# Tuning a minibinder against a flavodoxin-like domain

The target is a flavodoxin-like domain-containing protein.

Target sequence: MKYAVRYASRGGNTRAVADEIAKKIDVKAERISEPLEEEVDVLFLGAGVWFASVTKDMKEYLAALDSGKIKQIVAFSTSGHLESAIKKITAAAKDKGIKVNEESFDLHLNMQGMTFFAPAGGDLTKEQINEVDAFVDKVLAKL

Starting binder sequence: SEAEEILREIERAIEEYVGDPDDPDAQAFLRRVREYLARGKKVRFVEDGDNPAVYVDGDEPLQ

Structure prediction before any mutation:
């Protein structure tokens, strides 16, 4: 299996999730500005939710998805409690004829877990790491 | 008014980060904010560097 991890992240919360996924599958997470150099079996693709949408660079990336390079997408996101980014990723992949894994992951940020009391670009808590790791294990078990 | 100022800040941030002021999801979100304000709900816009958020009545984010 050839894996890749790509993300769009301004402040680092989505990057932190991407880095943990990448660690579990022994690859380097890269920003969506880094092209896929070769065909991948599974692309983990992640974005933050911004005003019920995604950022403009993620919109451009989704419009350029290449089914000739990507066999399957696994979506992940960070949000308050909306899955808008996962929905946009899923819809774009389906529009391009790319298989979307039924497992997706959203790291919920709420008042108790808001970055107001945590540094920007923040490290995941142990519990958050366990959630990401469990998600990756579920995805890998079903491949 | 404060409500008008908050709406302008949110509209600016949508244009800056989402990139398309006519994005249908962002416009639906903005309509929800206007509806809460019309009902007299308090709305706060918090634009930190990582996760800008809109809160209604203090504690629940809209996104």

All structures and binding outcomes described here are computed predictions, not measurements.

## Round 1: F29Y

Once F29Y is introduced, the binder is predicted to hold neither more tightly nor more weakly. F29, on the binder's second helix, rests against target F51 and A52. Tyrosine adds a hydroxyl and loses the A52 contact, but still offers F51 an aromatic ring, which may be what matters. The starting design remains the incumbent.

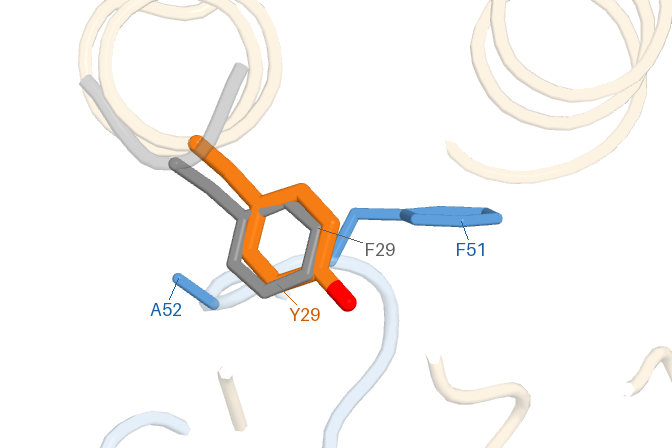
F29Y beside target F51 and A52, with the old side chain gray, the new one orange and target residues blue. Each close-up shows one of several predicted models, with close polar atoms joined by dashes; the text counts only contacts that most of the models share.

## Round 2: Y17F + D59N

Compared with the incumbent, the binder carrying Y17F + D59N shows essentially no change in predicted affinity. On the first helix, F17 lacks the hydroxyl that hydrogen-bonds to target R10, yet still lies against R10 and W50. In a binder loop, N59 leaves target M111 and only grazes Q112. The hydroxyl appears dispensable, and neither edit is kept.

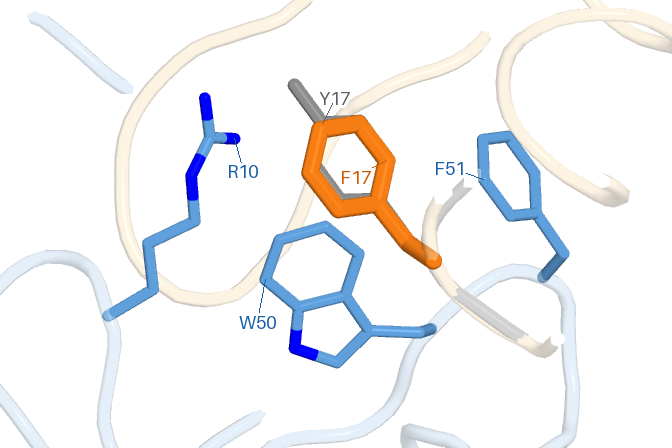
Y17F with target R10, W50 and F51.

## Round 3: P61T

The binder with P61T is expected to bind about as avidly as the incumbent, which stays. The loop proline only brushes target G80 and H81, and threonine is similarly peripheral to H81 and N110, so there is probably little to gain or lose.

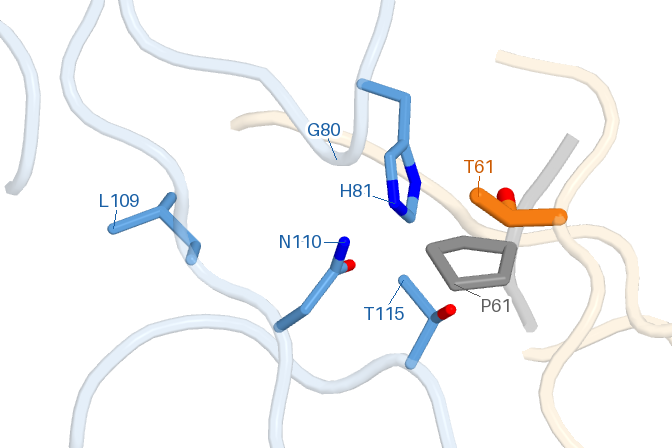
P61T near target G80, H81 and N110.

## Round 4: E16R

E16R, when placed in the incumbent, leaves modelled binding about where it was and is dropped. This first-helix glutamate scarcely reaches target K56, and arginine finds no lasting partner. The charge reversal seems too far from the interface to matter.

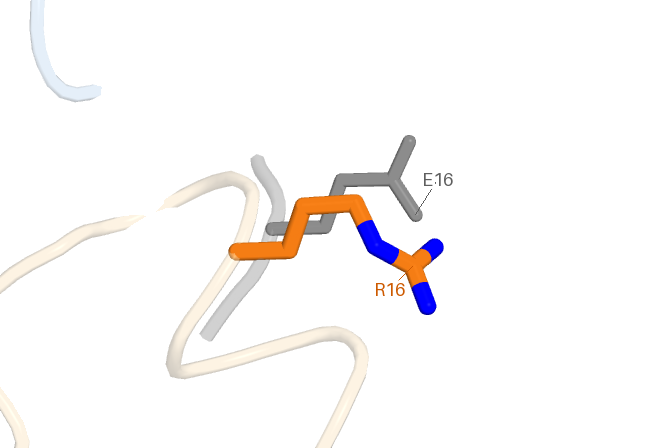
E16R, with no target residue close enough to be drawn.

## Round 5: Y17S + D23Y

The Y17S + D23Y mutant looks, in prediction, like a long step backward. Serine removes the ring that lies on target R10 and W50. Tyrosine replaces a loop aspartate that hydrogen-bonds to target S53 and forms a salt bridge with K59. The variant cannot be placed reliably on the target, and either loss, or both, could be responsible.

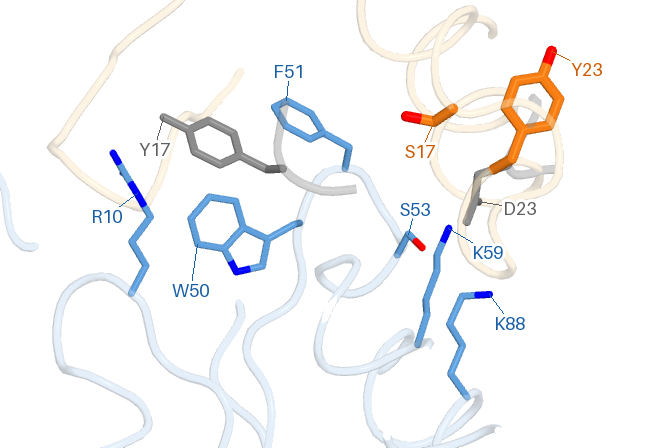
Y17S + D23Y laid onto the earlier design's pose, near target R10, W50, S53 and K59.

## Round 6: F45Q

With F45Q introduced, the modelled binder becomes neither tighter nor weaker, and the incumbent stands. From the first strand, glutamine contacts target F51 as phenylalanine did, and binder V18 now touches that ring too. This part of the surface around F51 apparently need not be aromatic.

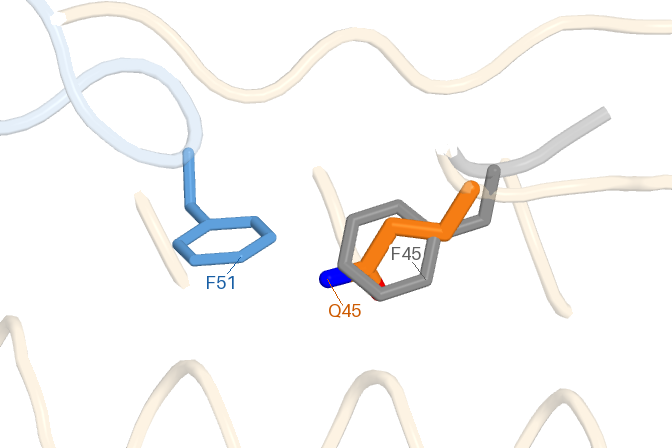
F45Q beside target F51.

## Round 7: D59E

Relative to the incumbent, the binder carrying D59E shows a gain in predicted affinity and takes its place. Aspartate leans on target M111, whereas the longer glutamate has no steady contact. Meanwhile binder Q63 trades its hydrogen bond to the target backbone at F51 for bonds at A52 and G80, and some packing on target A52 and K88 disappears. A reseated binder tail may help, but the glutamate's own contacts do not explain the gain.

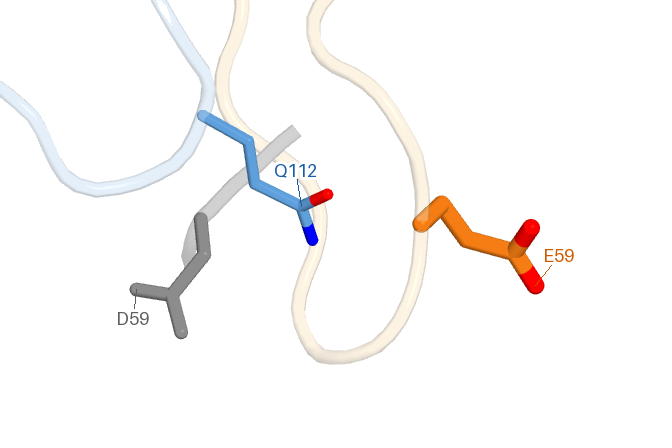
D59E near target Q112, with the old binder laid onto the new pose.

## Round 8: Y17P

The binder with Y17P is expected to bind less avidly than the incumbent. Proline keeps the contact with target W50 and the backbone hydrogen bond with K56, but lets go of R10. Binder A13 also leaves target F51, and a new salt bridge from binder E16 to R10 does not make up the difference. Losing the aromatic ring and straining the helix are both plausible costs.

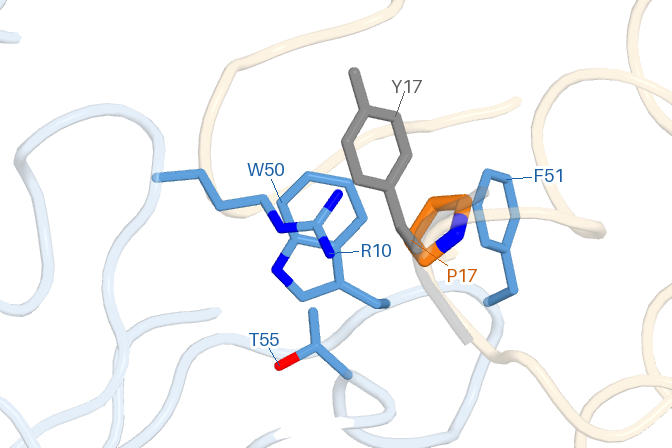
Y17P with target R10, W50, F51 and T55.

## Round 9: G19S + P61K

Placed in the incumbent, G19S + P61K shifts computed binding unfavorably. Beforehand, binder G19 skims target K56, and P61 has come to rest on target M111. No trustworthy bound arrangement emerges for the variant, so contacts cannot assign the loss. Glycine and proline both shape loops, and replacing either might disturb the backbone.

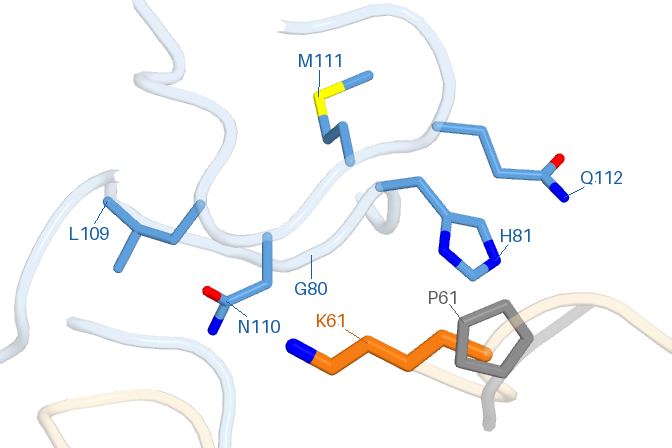
P61K near target H81, N110 and M111.

## Round 10: A26V + D48Q

The A26V + D48Q mutant looks like an improvement in the predictions and becomes the incumbent. On the second helix, valine only grazes target F51, as alanine did, and now S53 as well. Loop position 48 loses its charge and a faint contact with target A120. The clearer gains lie at target K59, which acquires packing from binder V18 and a salt bridge with binder D20. Neither edit can be credited alone.

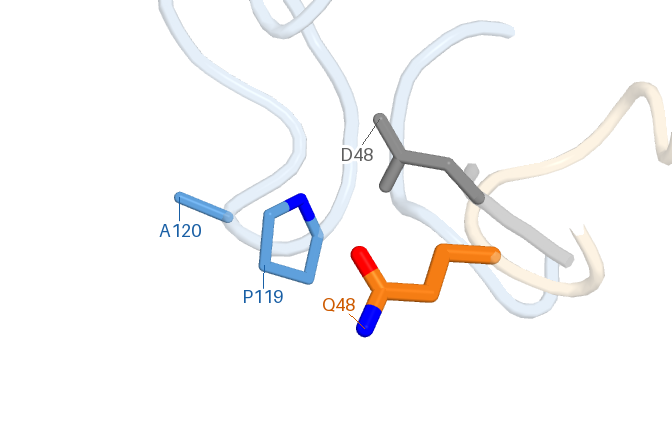
D48Q near target P119 and A120.

## Round 11: Y17W

Once Y17W is introduced, predicted binding is neither tighter nor weaker, so tyrosine stays. Tryptophan preserves the packing against target R10 and W50 and the backbone bond with K56. Flat rings generally pair well with arginine and tryptophan, and either ring seems to serve.

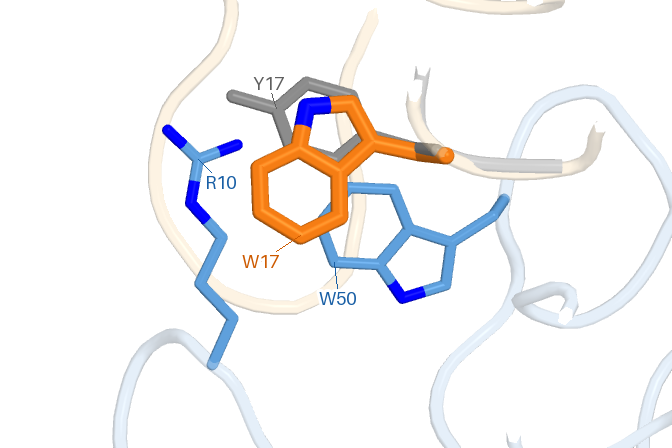
Y17W against target R10 and W50.

## Round 12: I14A

In comparison to the incumbent, the binder carrying I14A gains predicted affinity, and the edit is carried forward. Though much smaller than isoleucine, this first-helix alanine still touches target F51, and binder V18 now reaches it too. Trimming the branched side chain may let the target's ring settle more comfortably, and alanine's preference for helices could also contribute.

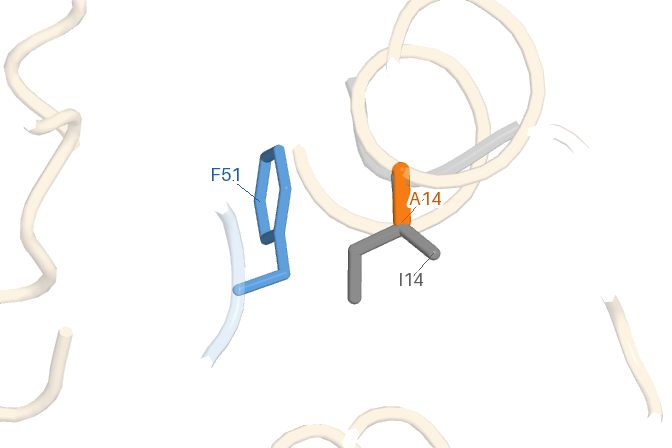
I14A beside target F51.

## Round 13: Y17H + F29L

The binder with Y17H + F29L is expected to bind far less avidly than the incumbent. Histidine stays against target W50 and F51 but replaces packing on R10 with a hydrogen bond. Leucine still meets target F51, without an aromatic face. The smaller side chains may fit less well despite keeping their partners, though their separate effects are unknown.

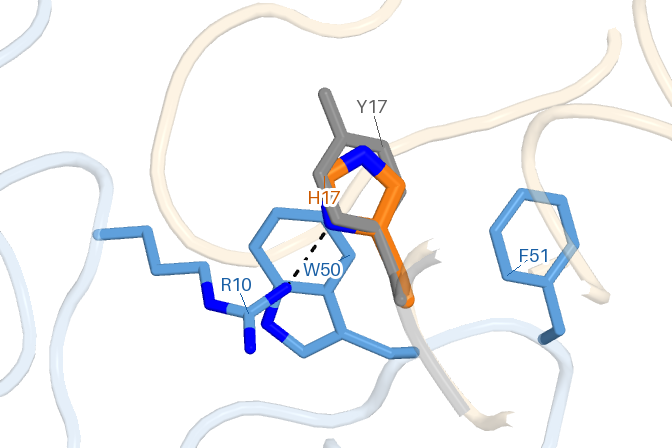
Y17H with target R10, W50 and F51.

## Round 14: N51H

N51H, when placed in the incumbent, moves predicted binding in an unfavorable direction. By now this loop asparagine hydrogen-bonds to both the backbone and the side chain of target T78. Histidine gives up those bonds to lie against target S79 and L109, and binder P52 loses touch with target F51. The compact amide probably suits this polar spot better than a ring does.

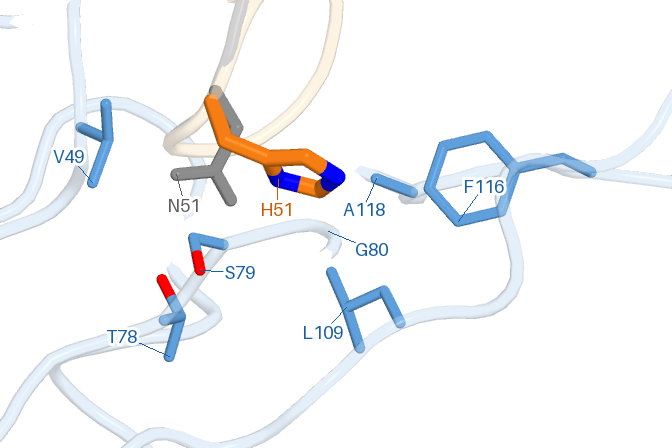
N51H among target T78, S79 and L109.

## Round 15: D25L

As modelled, the D25L mutant looks like a large step backward. On the second helix, aspartate touches target A52 and forms a salt bridge with K88. Leucine packs against A52, S53 and K88 but cannot pair with the lysine's charge, and binder D20 stops packing against target K59. Broader nonpolar contact appears to be a poor substitute for the salt bridge.

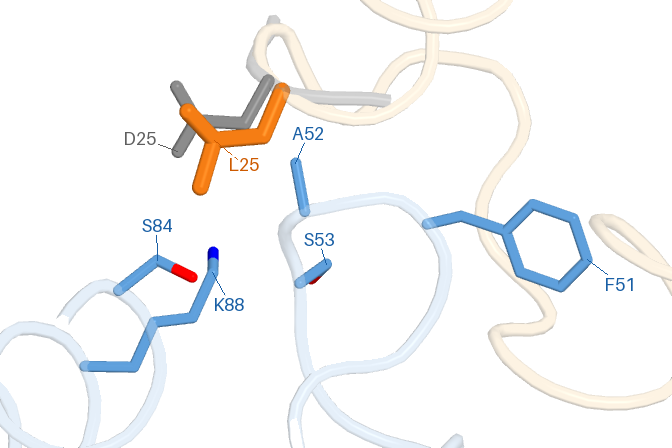
D25L near target A52, S53 and K88.

## Round 16: D20A + F29G

Once D20A + F29G is introduced, the binder is predicted to become much weaker. Alanine forfeits the loop's salt bridge and packing with target K59, glycine abandons target F51, and neither finds a new partner. Glycine may also loosen the second helix. The damage cannot be apportioned between the edits.

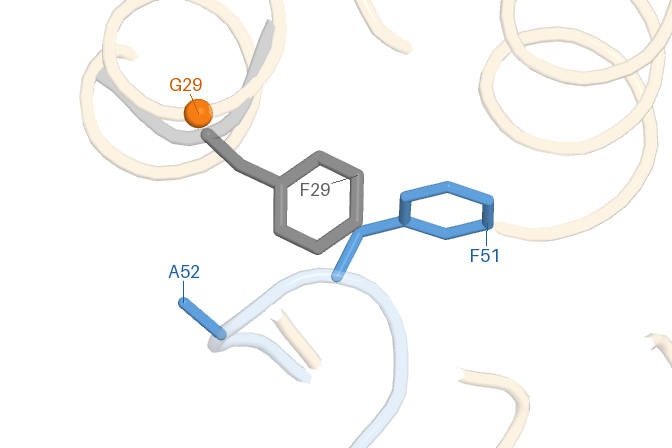
F29G beside target F51 and A52.

## Round 17: Y17W

Compared with the incumbent, which now includes A14, the binder carrying Y17W shows no appreciable change in computed affinity. Tryptophan retains target R10, W50 and the backbone bond with K56, while losing tyrosine's contact with F51. That contact seems expendable, and tyrosine again stays.

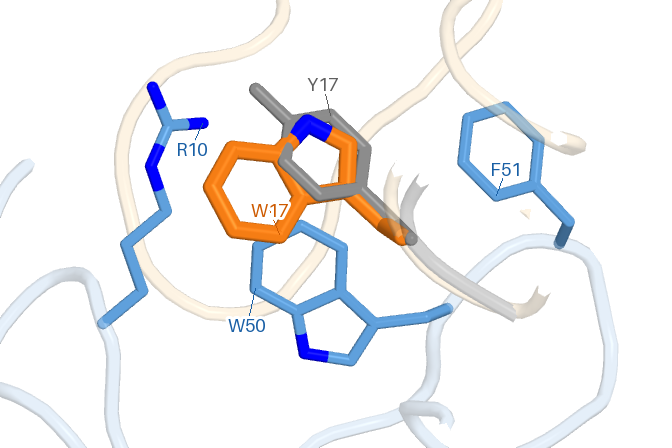
Y17W with target R10, W50 and F51.

## Round 18: F29R

The binder with F29R is expected to bind much less avidly than the incumbent. A flexible, charged side chain replaces the ring resting on target F51, and no dependable complex results. New contacts cannot be read, but the cost of burying a charge in a nonpolar patch is a likely cause.

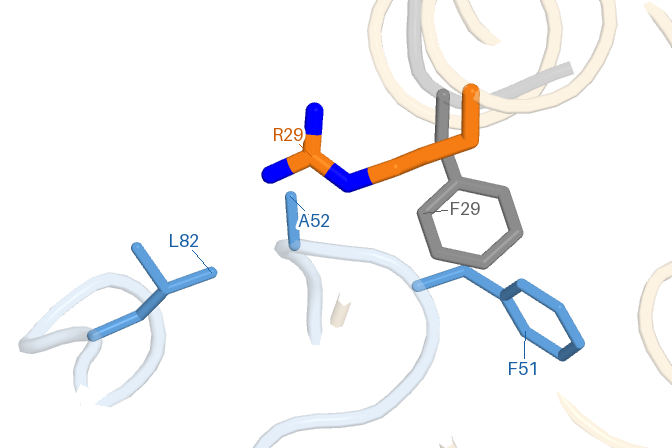
F29R near target F51, A52 and L82.

## The final design and what the predictions favor

The best design is the incumbent from round 12, which carries I14A + A26V + D48Q + D59E. It is predicted to bind far better than the starting design, with moderate confidence in the modelled interface.

Final binder sequence: SEAEEILREIERAAEEYVGDPDDPDVQAFLRRVREYLARGKKVRFVEQGDNPAVYVDGEEPLQ

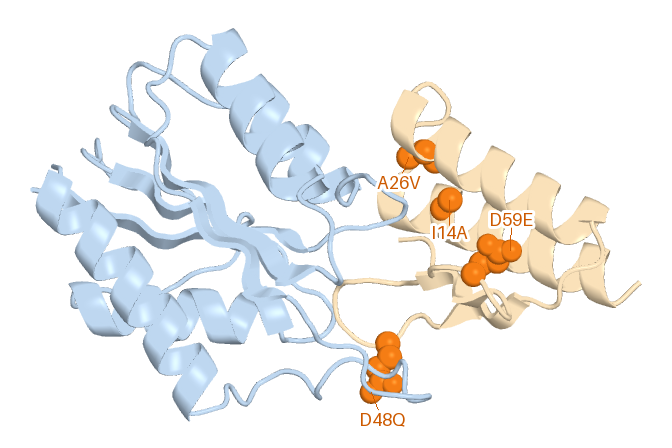
The final complex, with the target pale blue, the binder pale orange and side chains that differ from the start as orange spheres.

The predictions favor a nonpolar cradle for target W50 and F51, built from binder A13, A14, Y17, V18, F29, F45 and P52. Position 17 does best with a large aromatic ring that also lies against target R10, and position 29 with phenylalanine or tyrosine. Bulk is not always useful, since position 14 prefers alanine to isoleucine, and position 45 tolerates glutamine.

Around this cradle, the favored design is polar. Binder D20, D23 and D25 answer target K59 and K88, with the clearest evidence for D25. Binder N51 offers an amide to target T78, while D50 and Q63, both unedited, hydrogen-bond to the target backbone. Glutamate at 59 and the pair V26 and Q48 are also favored, apparently for indirect reasons.

The changes to avoid, as modelled, are proline at 17, arginine at 29, and trading the salt bridge at 25 or the hydrogen bonds at 51 for extra packing. Paired edits also suggest caution about shrinking the rings at 17 and 29, or replacing G19 and P61 together.